Student: A loop glutamate, salt-bridged by arginines from both antibody chains, marks this site on UPF0102 protein CW354_07245 from Parvularculaceae.

The target is: MTPGAETDRRRRAERGGRRAEFLASLTLMLKGFAILERRFKTPAGEIDLIAKRGPLLVFAKVKARGTADQAVEAVTASARRRIERAAGLFLARRAHLAECVMRYDILAVSGLRVRHKPDAWREGE

The starting antibody Fv, numbered sequentially along each chain, is: VH: QVQLVQSGAEVKKPGASVKVSCKASGYTSFIYIMHWVRQAPGQGLEYMGWINPNIGLTNYAQKFQGRVTMTRDTSISTVYMEVRRLRSDDTAVYYCATGGEGRRVWGQGTLVTVSS VL: DIVMTQSPSSLSASVGDRVTITCRASQNIDKYLHWYQHEPGKAPKLLIYAASNLGGGVTSRFSGSGSGTDFTLTISTLQPEDFATYYCLQHHSNPRTFGGGTKVDIK

A model of the two together, with the target as the first chain:
Amino acid sequence: MTPGAETDRRRRAERGGRRAEFLASLTLMLKGFAILERRFKTPAGEIDLIAKRGPLLVFAKVKARGTADQAVEAVTASARRRIERAAGLFLARRAHLAECVMRYDILAVSGLRVRHKPDAWREGE
Amino acid sequence: QVQLVQSGAEVKKPGASVKVSCKASGYTSFIYIMHWVRQAPGQGLEYMGWINPNIGLTNYAQKFQGRVTMTRDTSISTVYMEVRRLRSDDTAVYYCATGGEGRRVWGQGTLVTVSS
Amino acid sequence: DIVMTQSPSSLSASVGDRVTITCRASQNIDKYLHWYQHEPGKAPKLLIYAASNLGGGVTSRFSGSGSGTDFTLTISTLQPEDFATYYCLQHHSNPRTFGGGTKVDIK
């Protein structure tokens, strides 16, 4: 395998991920959410999208899966813990946002189709 | 109308643990974070941290990190706050409170006395 | 942690007086400050949220002002039920922190 082939595969995966994130964010915006952050990165973890609609604050994971159930199964316990830690760090200097109703969501993206699983998991459940 | 009812007063020895419950009643009691605040005799109010009972996310003040655990049981609309390795200076009235910005409902307070 | 410094720590006043209490933050907290009233043996009561907005059911004798680092609570005409201790609380950054309190006593 040549180095150029590995680079091209990585670029294609990166473009696919950006397209899925874009479609997920568009879906949330059409549902009335304002997007606060995209690819929010911390030393403890990363959140694909952070969005707000009135008193509701959503921490969303985007997965390339055909159904919401498949996407939920693909989000591991480890991935959930990393998202939870990143949410804590997001709120560290935004303490007023902690007054919002909070939710973890998953968006499953397949082609142009986006399936939204609201309230996909809760900490310790 | 949201109401918060806390568990009763407790007397503990140093080194023990205490777990205070805060039970919510009312239609909207579990959509906002639950705050925990305490007041030692003759002292001001001290913020301890919060738990979001819906998703379980917590935040603890650094002073309490490692000694305090907040949990919830959504089936009975109850939040718990546990303080471990109690010291005499943990003697205080402990309050839970909830509500969105601009609204605050408080529990009645729970006196925890730590004495040898 | 953000340090909240209240002044004065105590004051004596008569019914009918105008009372002013100040709170200073150790860093810019924008408008993210609450004021609480507290009587021993009772739960605290939210008076002012986000620096200047009245809490639910709070009489308009109370008002709040300020932003950034300097904040003021004003009681326009002190009433018998207003003799209590008042606290500011910042909710700009975690952990949330109270000021040291201002006790308002009968003169």

Tutor: That is target Glu99, paired with heavy-chain Arg104 and light-chain Arg96. All the structures and outcomes we discuss are computed, not measured.

Student: One candidate combines heavy-chain F30L with light-chain H92N and N94F. Phe30 has no stable contact, His92 hydrogen-bonds to target Ala95, and Asn94 to target Leu91 and Ala92. What happens?

Tutor: It scores above the start and becomes the current lead. Both light-chain positions keep their backbone-to-backbone bonds. Phe94 loses the bond to target Leu91 but rests against Ala92, while heavy-chain Asn59 gains a bond to target Gly88. Added nonpolar contact may help, though no edit is isolated.

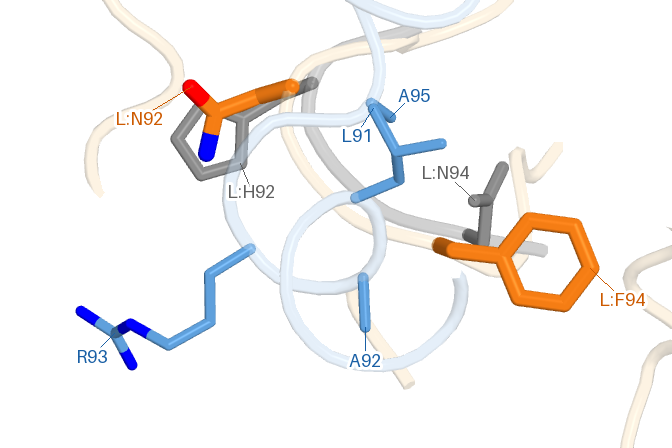
Light-chain N94F and H92N beside target Leu91, Ala92 and Ala95, with old side chains gray, new ones orange and target residues blue. Throughout, dashed lines are the polar contacts of just the one model drawn; only those that persist from model to model count as bonds in the text.

Student: What about heavy-chain I31Y, I55V and G99R? Ile31 touches target Val101, Ile55 lies against target Met102 and Tyr104, and Gly99 grazes target Glu99.

Tutor: They are predicted to destabilize the complex greatly, and no reliable pose emerges. Arginine may not fit where glycine sits.

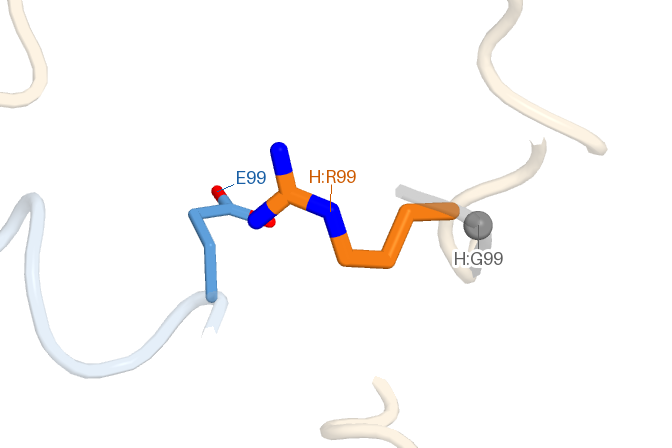
Heavy-chain G99R, overlaid on the earlier pose, near target Glu99.

Student: And heavy-chain T28N and N54Y with light-chain N92S? Thr28 makes no lasting contact, Asn54 hydrogen-bonds to target Arg122, and Asn92 to the backbone of target Ala95.

Tutor: This scores far below the current lead, with its placement uncertain. Losing asparagine's compact hydrogen-bonding group beside target Arg122 is one possible cause.

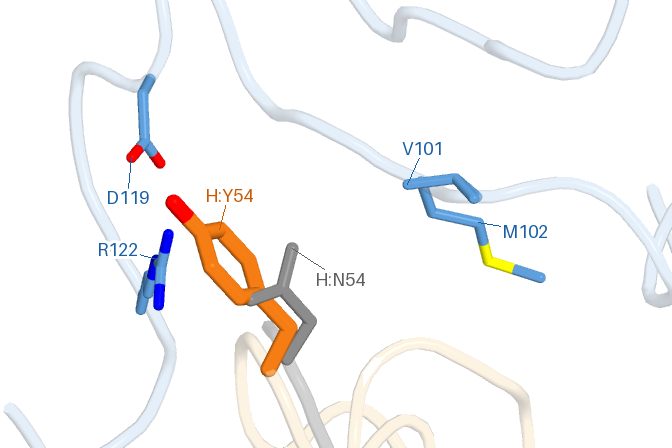
Heavy-chain N54Y, overlaid on the earlier pose, near target Met102 and Arg122.

Student: How do heavy-chain W50Y, G56K and L57Y fare? Trp50 covers target Leu91, Ala98 and Met102, while Gly56 and Leu57 skim the target around Glu123.

Tutor: They score far below the current lead and give no dependable pose. Tyrosine may cover that hydrophobic patch less fully, or its enlarged neighbours may crowd the interface.

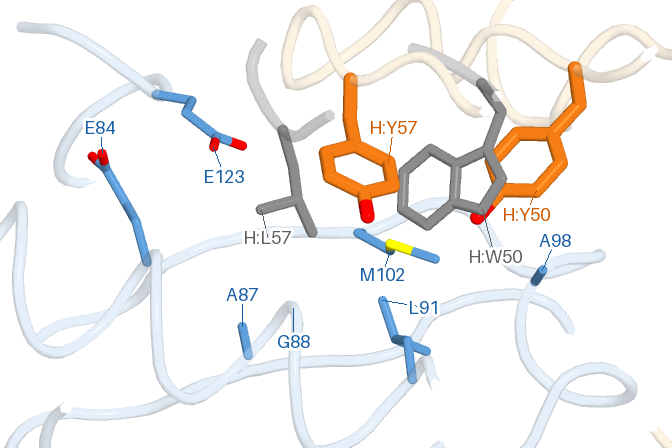
Heavy-chain L57Y and W50Y with target Leu91, Ala98, Met102 and Glu123.

Student: Take heavy-chain I55V and L57I. Besides its packing, Ile55 shares a backbone bond with target Glu123, and Leu57 brushes the same region.

Tutor: The pair is predicted to destabilize the complex severely, leaving its geometry unresolved. Both edits preserve hydrophobicity, so side-chain size or branching probably matters here.

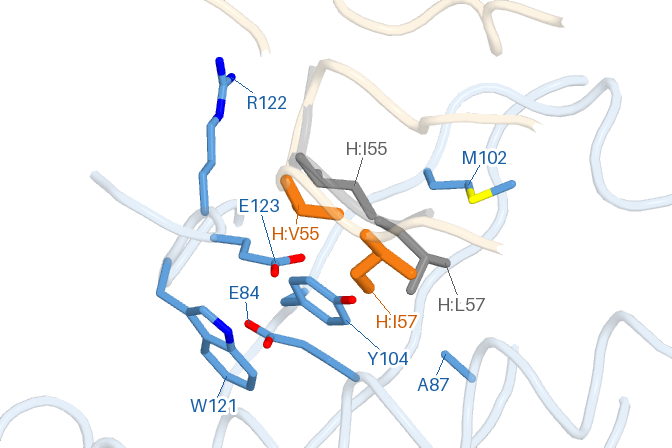
Heavy-chain I55V and L57I, overlaid on the earlier pose, near target Met102, Tyr104 and Glu123.

Student: What of heavy-chain I31L with light-chain Y32Q and H91L? Ile31 meets target Val101, and both light-chain rings lean on target His96.

Tutor: That candidate scores below the current lead. Those contacts persist, and light-chain Leu91 also reaches target Glu99, so the contacts don't explain the drop.

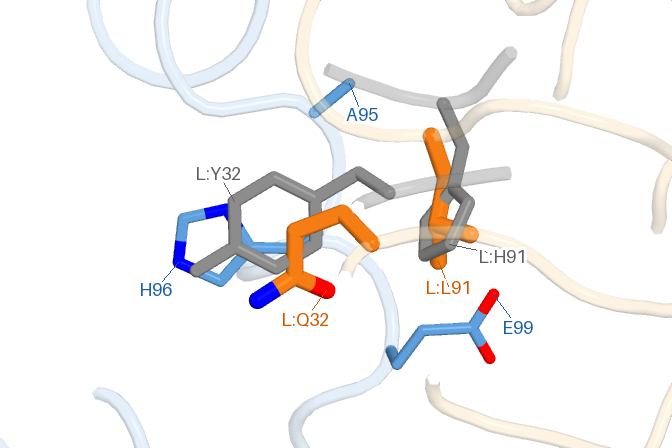
Light-chain H91L and Y32Q with target Ala95, His96 and Glu99.

Student: Consider heavy-chain I33R and light-chain F94L. Ile33 sits against target Ala98, and Phe94 against target Ala92.

Tutor: Together they score far below the current lead, with no trustworthy pose. A long, charged arginine may be hard to accommodate at target Ala98, though losing the phenyl ring could also matter.

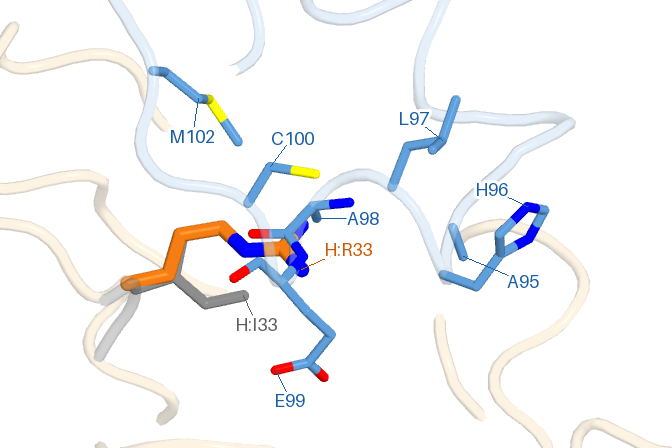
Heavy-chain I33R, overlaid on the earlier pose, near target Ala98 and Glu99.

Student: And heavy-chain Y32Q with I33M? Tyr32 only just reaches target Glu99, beside Ile33's contact with target Ala98.

Tutor: These are predicted to destabilize the complex sharply. Without a credible pose, contacts cannot tell us whether the lost ring or the longer methionine is responsible.

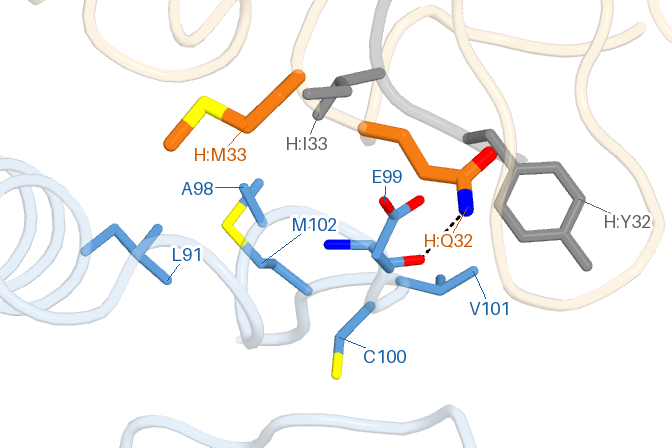
Heavy-chain I33M and Y32Q with target Ala98, Glu99 and Val101.

Student: What follows from heavy-chain N52I, I55Q and L57Y? Asn52 and Leu57 lightly touch target Met102, where Ile55 packs.

Tutor: The candidate scores below the current lead, and the pose moves. Ile52 meets target Met102, Gln55 hydrogen-bonds to target Tyr104, and Tyr57 lies on target Gly88 and Leu89. However, heavy-chain Trp50 leaves Met102, and heavy-chain Asn54 and Asn59 lose hydrogen bonds. The new contacts apparently fail to compensate.

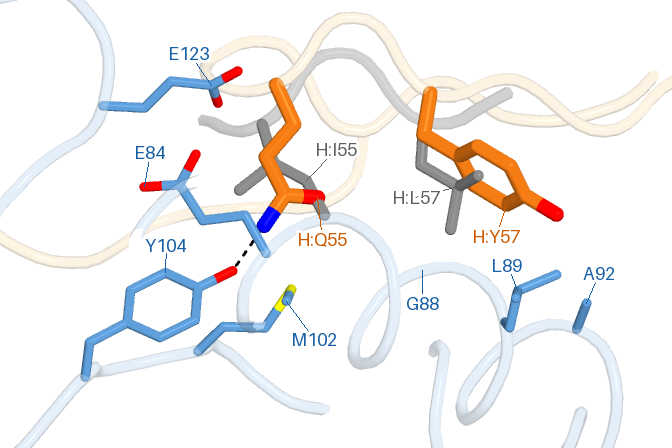
Heavy-chain I55Q and L57Y near target Glu84, Gly88 and Tyr104, with the old binder overlaid on the new pose.

Student: How about heavy-chain Y32F and I55L? Tyr32 grazes target Glu99, and Ile55 rests on target Met102 and Tyr104.

Tutor: They score far below the current lead. Phe32 meets target Val101 and Leu55 adds target Phe59 and Arg103, but heavy-chain Trp50 loses target Met102 and heavy-chain Asn59 its bond. Leucine's shape may disturb neighbouring packing despite touching more residues.

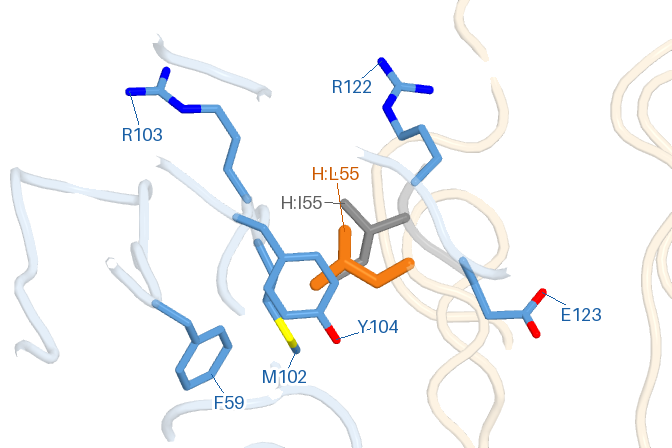
Heavy-chain I55L with target Phe59, Met102, Arg103 and Tyr104.

Student: Suppose we have heavy-chain I33A and R103L with light-chain S93V. Ile33 contacts target Ala98, Arg103 has no consistent target partner, and Ser93 skims target Ala92, Arg93 and Ala95.

Tutor: The combination is predicted to destabilize the complex greatly. Its pose is too uncertain to assign a cause.

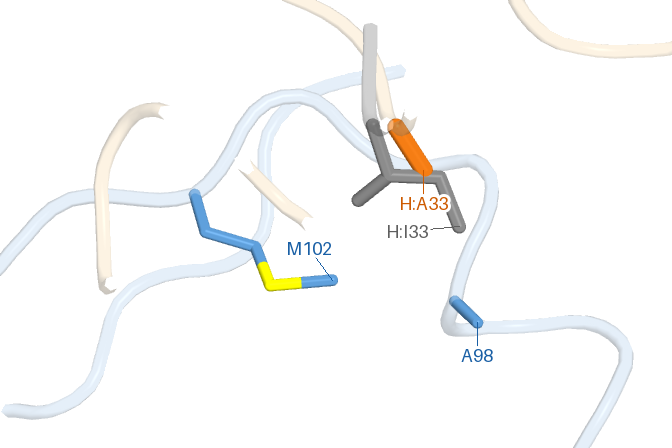
Heavy-chain I33A with target Ala98 and Met102.

Student: And heavy-chain N52E and N54Y with light-chain H91N? Asn52 brushes target Cys100 and Met102, Asn54 bonds to target Arg122, and His91 holds target His96.

Tutor: This scores far below the current lead, with no settled pose. Both candidates carrying N54Y fare badly, which casts suspicion on it without isolating it.

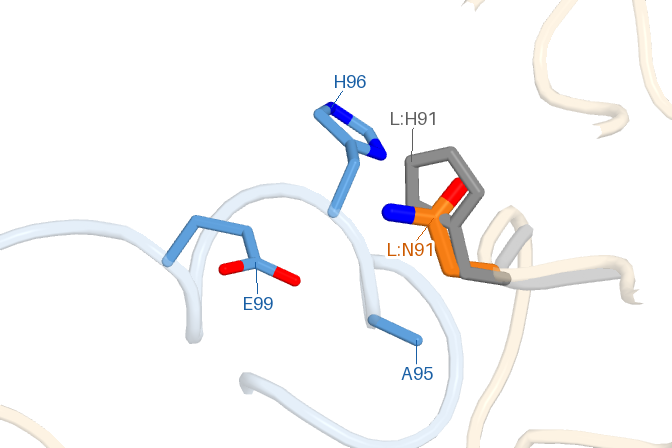
Light-chain H91N, overlaid on the earlier pose, near target His96 and Glu99.

Student: What about heavy-chain I33A and G100F with light-chain H91N? Ile33 touches target Ala98, Gly100 lacks a regular contact, and His91 lies against target His96.

Tutor: This candidate is predicted to stabilize the complex and becomes the current lead. Ala33 makes only faint contact, Phe100 covers target Pro55, Glu99 and Cys100, and Asn91 keeps target His96 while hydrogen-bonding to Glu99. Heavy-chain Asn52 and Asn54 gain bonds to the target backbone, although Asn59 loses its own. The new ring may supply useful packing. I33A and H91N both appear in poorly scoring candidates too, so a losing combination doesn't condemn each member.

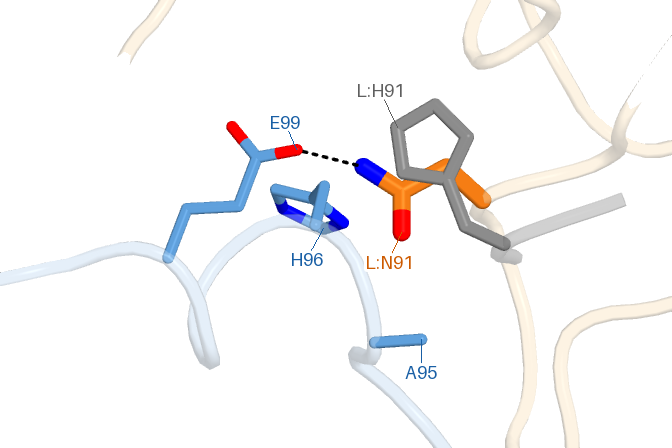
Light-chain H91N with target Ala95, His96 and Glu99.

Student: How do heavy-chain N52S and light-chain S93I fare? Asn52 now bonds to the backbone of target Cys100 and touches Met102, while Ser93 grazes target Arg93.

Tutor: They score above the current lead and are carried forward. Ser52 keeps target Met102 without the Cys100 bond, and Ile93 rests on target Arg93. Heavy-chain Phe100 also loses Cys100, but heavy-chain Ala33 and His35 gain bonds to the backbone of target Glu99 and Ala98, respectively. The smaller serine may let that loop settle closer, or isoleucine's packing may provide the gain.

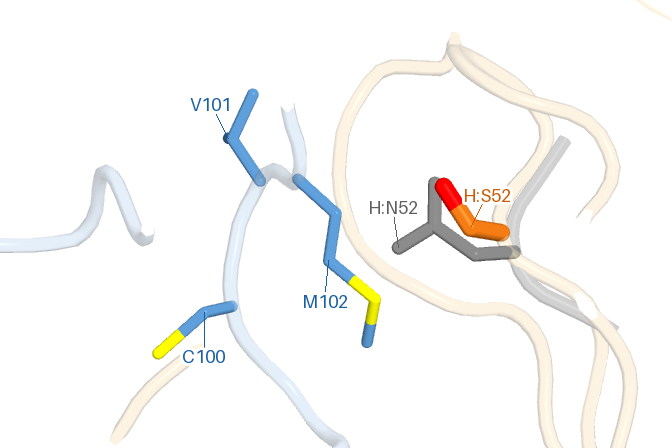
Heavy-chain N52S with target Cys100, Val101 and Met102.

Student: Which design is best overall?

Tutor: That one, which scores far above the start and has a confidently predicted interface. It carries heavy-chain F30L, I33A, N52S and G100F, plus light-chain H91N, H92N, S93I and N94F.

Its sequence is: VH: QVQLVQSGAEVKKPGASVKVSCKASGYTSLIYAMHWVRQAPGQGLEYMGWISPNIGLTNYAQKFQGRVTMTRDTSISTVYMEVRRLRSDDTAVYYCATGFEGRRVWGQGTLVTVSS VL: DIVMTQSPSSLSASVGDRVTITCRASQNIDKYLHWYQHEPGKAPKLLIYAASNLGGGVTSRFSGSGSGTDFTLTISTLQPEDFATYYCLQNNIFPRTFGGGTKVDIK

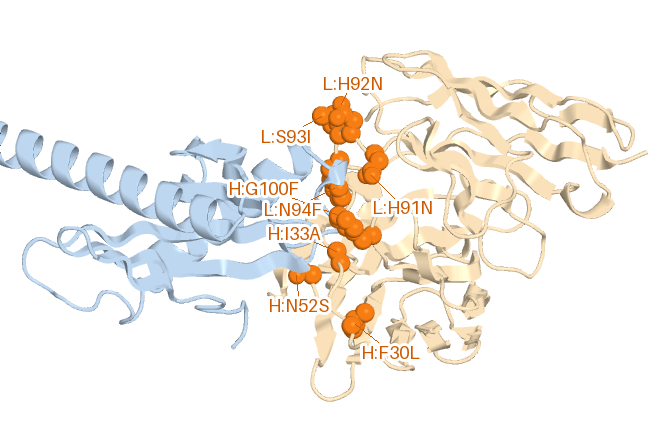
The whole final complex, with the target pale blue, the binder pale orange and side chains that differ from the start as orange spheres.

Student: So what does this target want from a binder?

Tutor: The predictions favor closely fitted hydrophobic side chains around target Met102, from heavy-chain Trp50 and Ile55. They favor polar partners alongside: heavy-chain Asn54 for target Arg122, and positively charged heavy-chain Arg104 for target Glu99. Small residues at heavy-chain 33 and 52 do well in combination with an aromatic ring at heavy-chain 100, over target Pro55.

On the light chain, they favor Tyr32 and Asn91 against target His96, nonpolar Ile93 and Phe94 against the target helix, and backbone hydrogen bonds from positions 91, 92 and 94.

They argue against replacing heavy-chain Ile55 or Leu57, even conservatively, and against tyrosine at heavy-chain 54 or long side chains at heavy-chain 33. Because every candidate combines edits, each of these preferences remains an inference.